User: How can a small protein grip a β-sheet where hydrophobic side chains lie among charged ones, covering the former without stranding the latter? The target is a DUF4440 domain-containing protein from Bursaphelenchus, and the design is a 71-residue minibinder.

Target: MGFSTEEVEKLLQIVEKRQDHGFENKDLDEIASTYAENAVLIHKDNSVVRGNKAIADSFAAFFGVKFEVEKNAAYDINKGEYLMRKGRFRLPGKEWFNFMQLHEKQLNGEYLIIHDEFEFKQ

Starting binder: QPPPEFESEEEYEEFKRIKDQYLLDLVRFFRENPDIDDAKAYNRLLEEFKKKYASLFYFDENDEFVFVPLQ

Reply: The binder meets the sheet with two helices, the loop between them and a strand. All structures and binding effects here, however plausible, are computed rather than measured.

User: Binder K19, in the first helix, grazes target Y75. What does K19L do?

Reply: It is predicted to destabilize the complex. Leucine packs against Y75, but binder L23 loses that contact, so the mutation may merely displace existing packing.

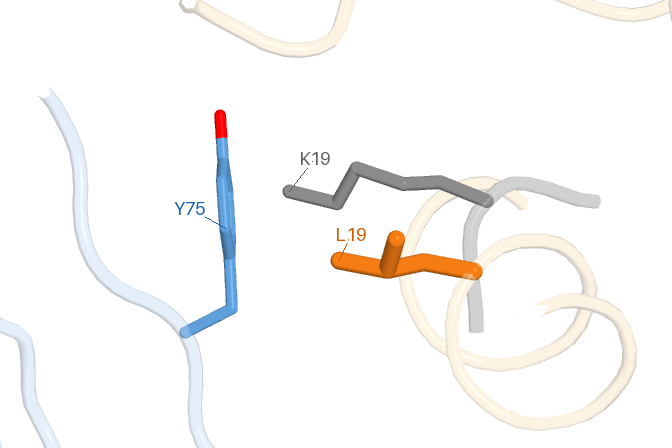
K19L beside target Y75, with the old side chain gray, the new one orange and target residues blue. Dashes in these pictures mark polar contacts in a single prediction; the description keeps to bonds found in a majority of the models.

User: Binder L23 rests on target Y75, I77 and M84, and D35 brushes target R50. What about L23Y+D35T?

Reply: The pair is computed to be unfavorable. Tyrosine leaves Y75 and hydrogen-bonds to target K86, threonine still brushes R50, and the binder shifts. The ring may fit poorly, though neither mutation is isolated.

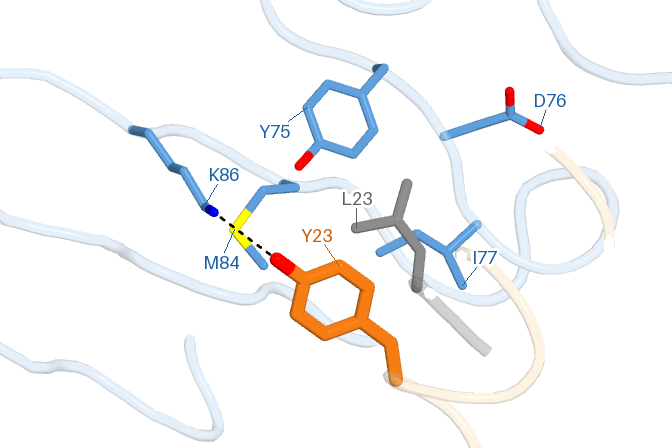
L23Y among target Y75, I77, M84 and K86.

User: Binder R31 hydrogen-bonds to target Y82 and salt-bridges to E104, while binder E61 has no steady partner. And R31F+E61S?

Reply: This variant is predicted to be neutral. Phenylalanine lies against target Y82 and I114, and the serine backbone bonds to target N98, perhaps offsetting the lost polar contacts.

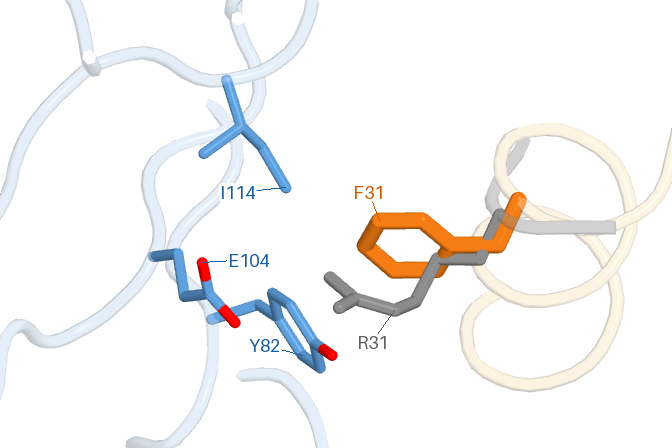
R31F with target Y82, E104 and I114.

User: What if L23I replaces the leucine on target Y75, I77 and M84?

Reply: The predicted effect is neutral. Isoleucine trades Y75 for target L102, apparently a comparable hydrophobic fit.

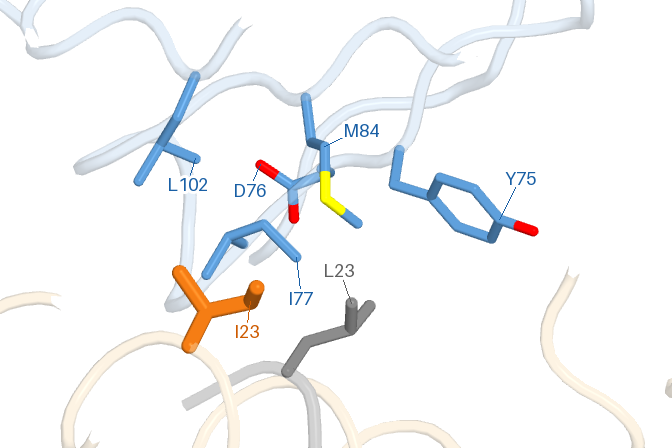
L23I among target Y75, I77, M84 and L102.

User: Binder L24 touches target N78, and R31 engages target Y82 and E104. How does L24K+R31K fare?

Reply: It is predicted to stabilize the complex and becomes the working design, the base for further mutations. The lysines keep those contacts, and K31 adds packing against Y82. Lysine may also suit the polar N78 better than leucine, but the contributions cannot be separated.

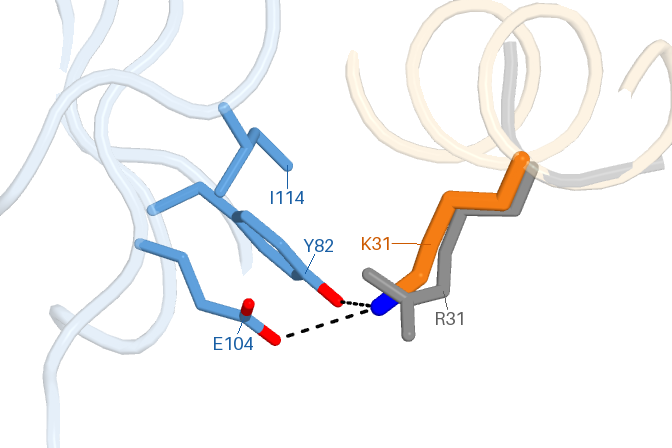
R31K with target Y82, E104 and I114.

User: Binder D20 makes no lasting target contact. What happens with D20Q?

Reply: It is computed to be neutral. Glutamine hydrogen-bonds to the target backbone at D76 and N78, possibly just replacing bonds to water.

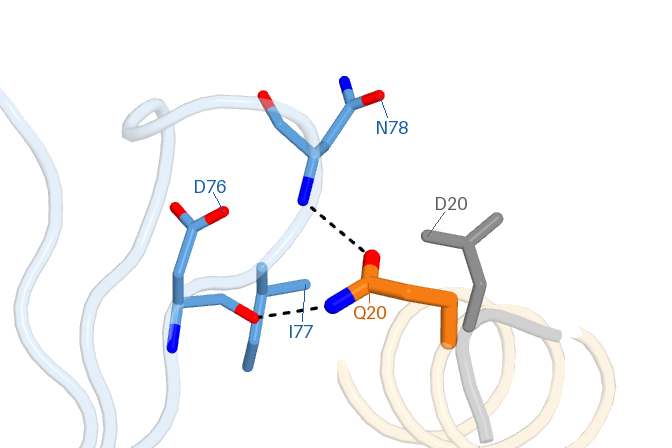
D20Q near target D76, I77 and N78.

User: Binder L23 now sits on target Y75 and I77, and K40, in the second helix, on target D45. What about L23V+K40R?

Reply: Together they are predicted to be deleterious. The binder shifts, valine meets target I77, Y82 and L102, and arginine only skims D45. Either change in packing could be responsible.

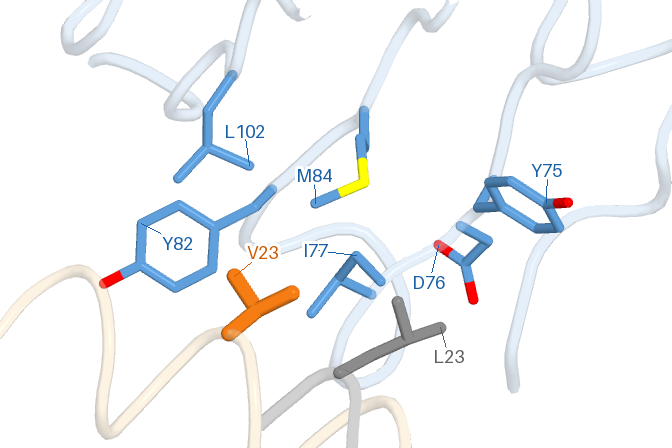
L23V among target Y75, I77, Y82 and L102.

User: And K40F alone, at that contact with target D45?

Reply: That is computed to be unfavorable. Phenylalanine still touches D45, but binder D37 loses its salt bridge to target R50. Removing a positive charge beside an aspartate plausibly costs something too.

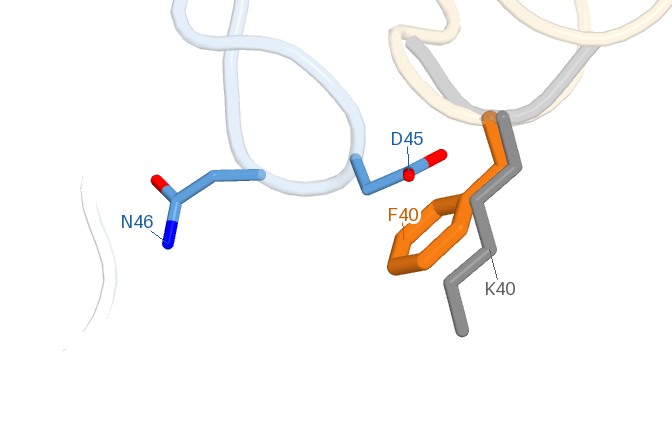
K40F beside target D45 and N46.

User: Binder L26 grazes target M84. Binder D63 bonds to target N72, leans on K86 and makes a backbone bond with Y75. What does L26S+D63A do?

Reply: It is predicted to be strongly deleterious. Serine still grazes M84, and alanine keeps K86 and Y75 but loses N72. Binder F65 also loses its backbone bond to Y75. A loosened strand or a less hydrophobic helix could explain it.

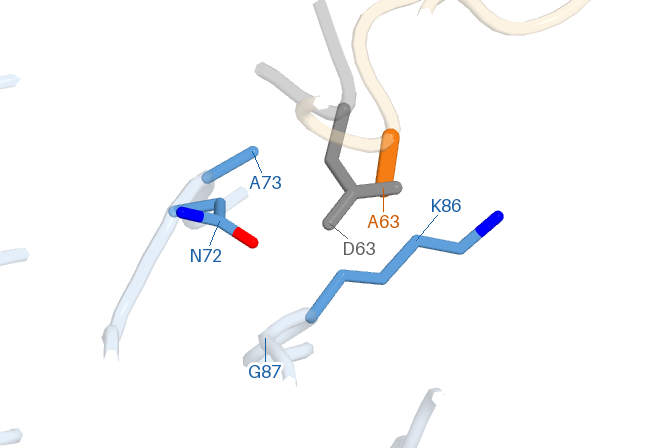
D63A with target N72, A73, K86 and G87.

User: With binder L23 on target Y75 and I77, and E64 on target A73, how about L23F+E64L?

Reply: This pair is predicted to destabilize the complex. Phenylalanine exchanges Y75 for target M84, L64 makes only glancing contacts, and binder N62 loses its backbone pairing with A73. Ring bulk or a disturbed strand may be the cause.

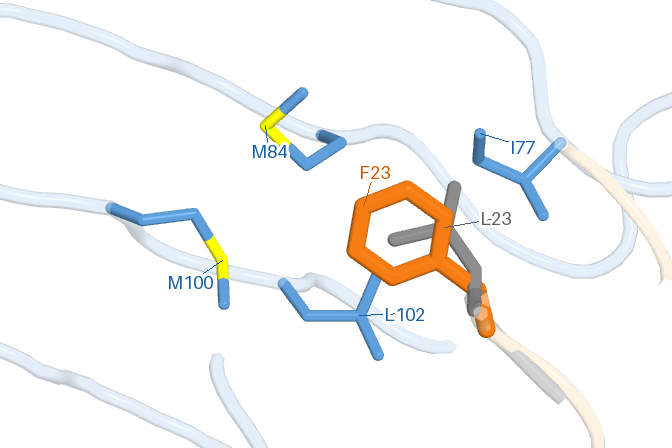
L23F, with the old binder overlaid on the new pose, near target I77, M84, M100 and L102.

User: Binder K24 touches target N78, while F65 packs against target Y75 and bonds to it through the backbone. And K24V+F65P?

Reply: The variant is predicted to be neutral. Valine brushes target I77 and N78, and proline has no steady contact. New backbone bonds from binder E61 and D63 to target N98 and K86 may compensate.

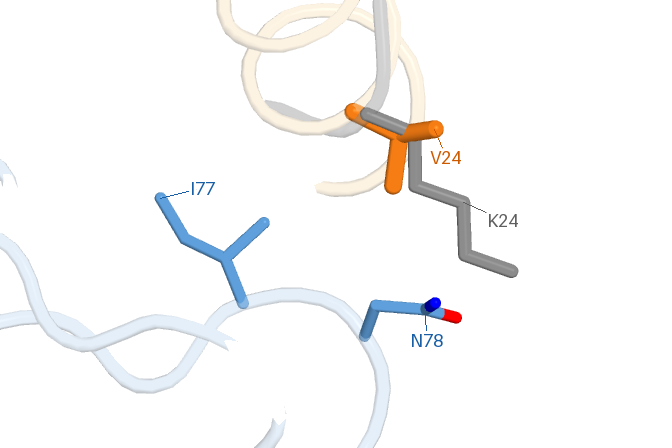
K24V beside target I77 and N78.

User: Binder F30 covers target M100, L102 and H115. What comes of F30D?

Reply: It is computed to be highly unfavorable. Aspartate contacts and hydrogen-bonds to H115 but abandons M100 and L102, and binder D37 loses its bridge to target R50. A charge is probably costly against this largely nonpolar patch.

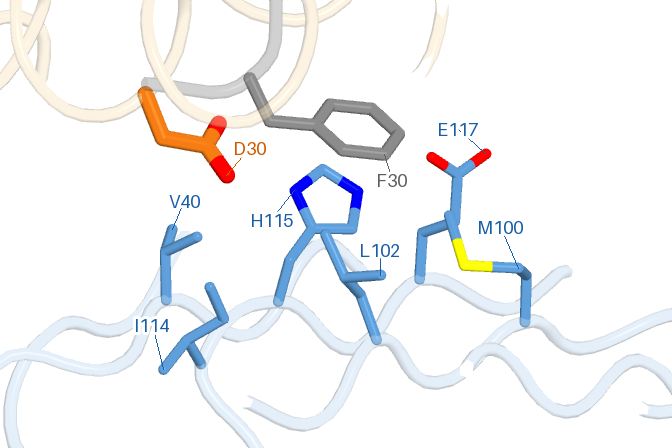
F30D among target M100, L102, H115 and E117.

User: Binder N62 pairs its backbone with that of target A73. What about N62V?

Reply: Its effect is predicted to be neutral. The pairing goes, and valine lightly touches target R88 and N98, suggesting that this bond is dispensable.

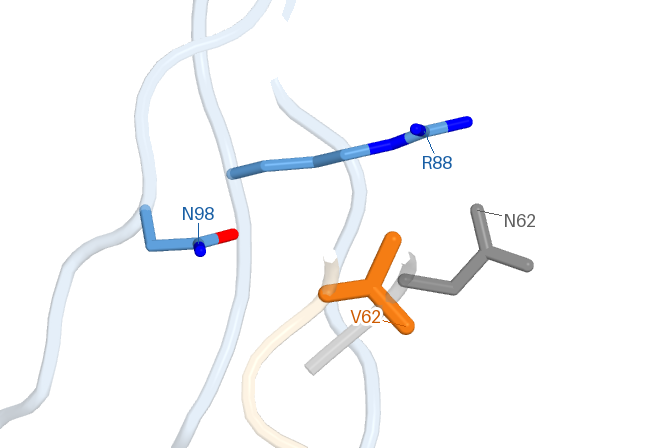
N62V, with the old binder overlaid on the new pose, near target R88 and N98.

User: Binder L23 and F65 both touch target Y75, and L23 also meets target I77. How does L23A+F65Y fare?

Reply: It is predicted to destabilize the complex greatly. Alanine retains only I77, and tyrosine rests on Y75 without the backbone bond. Alanine may be too small, although its effect is not isolated.

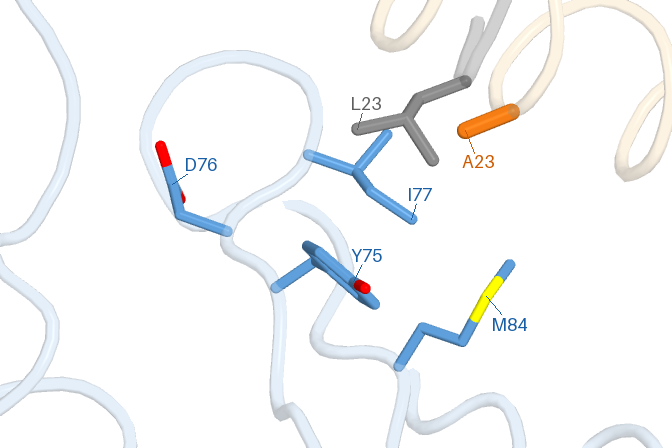
L23A among target Y75, I77 and M84.

User: What if F30I replaces the ring on target M100, L102 and H115?

Reply: That is computed to be favorable, and it joins the working design. Isoleucine keeps L102 and H115 without reaching M100. Unlike aspartate it stays nonpolar, and it may fit more easily than phenylalanine.

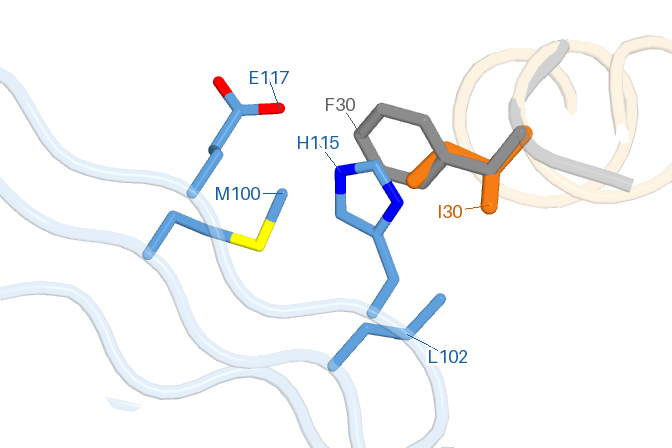
F30I among target M100, L102, H115 and E117.

User: Binder Y42 lies against target I42 and H115, and hydrogen-bonds to H115 and E117. And Y42H?

Reply: The mutation is predicted to be deleterious. Histidine keeps I42 and E117 but loses H115, so the smaller ring probably covers too little surface.

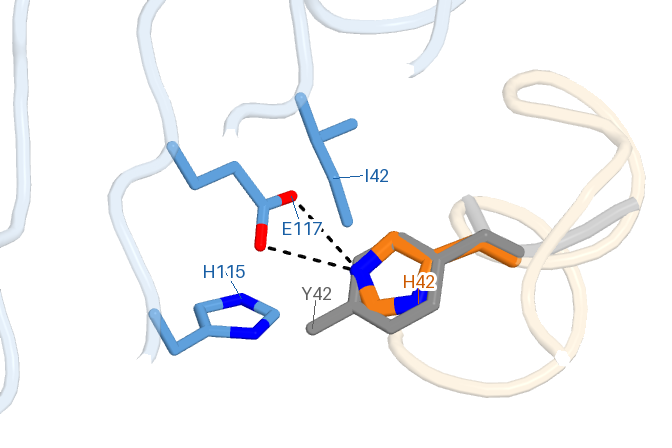
Y42H with target I42, H115 and E117.

User: In the binder's loop, the P34 backbone bonds to target R50, which binder D35 grazes. What does P34A+D35G do?

Reply: It is predicted to be beneficial, and both mutations are kept. Both backbones now bond to R50, although binder Y42 loses its hydrogen bonds to the target. A more flexible loop may settle around the arginine better, but neither mutation can take sole credit.

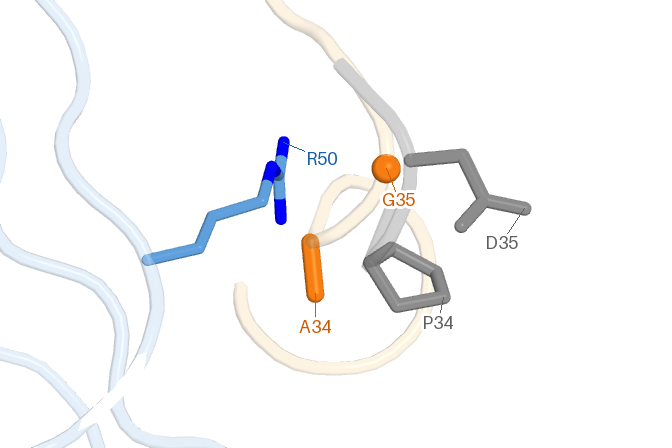
P34A+D35G beside target R50.

User: Which design comes out best overall?

Reply: The one carrying L24K+F30I+R31K+P34A+D35G, which is computed to be far more favorable than the start, with a confidently predicted interface.

Its sequence: QPPPEFESEEEYEEFKRIKDQYLKDLVRFIKENAGIDDAKAYNRLLEEFKKKYASLFYFDENDEFVFVPLQ

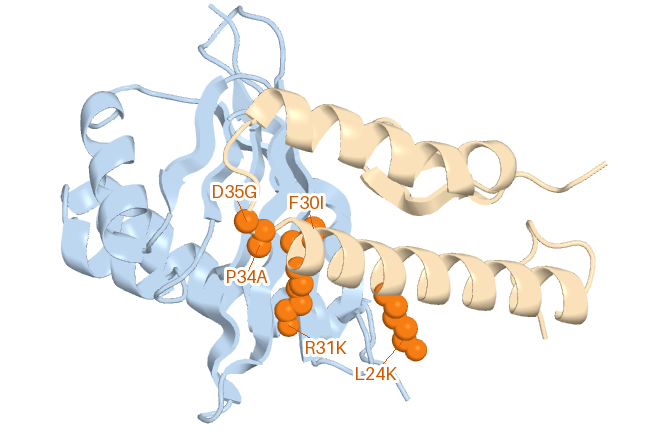
The whole final complex, with the target pale blue, the binder pale orange and side chains that differ from the start as orange spheres.

User: So what does this target want from a binder?

Reply: The predictions favor an aliphatic face on the first helix: leucine or isoleucine at 23, the unvaried V27 and isoleucine at 30, over target Y75, I77, L102 and H115. Lysines at binder 24 and 31 flank it, meeting target N78 and E104. They also favor alanine and glycine at binder 34 and 35, offering backbone to target R50, lysine at 40 beside target D45, and tyrosine at 42 against target I42 and H115.

They argue against aspartate at binder 30, leucine at 19, phenylalanine at 40 and histidine at 42. On the evidence of paired mutations only, they also disfavor small or aromatic residues at 23 and replacing binder L26 and D63 together. Extra hydrogen bonds, as at binder 20, need not improve predicted binding.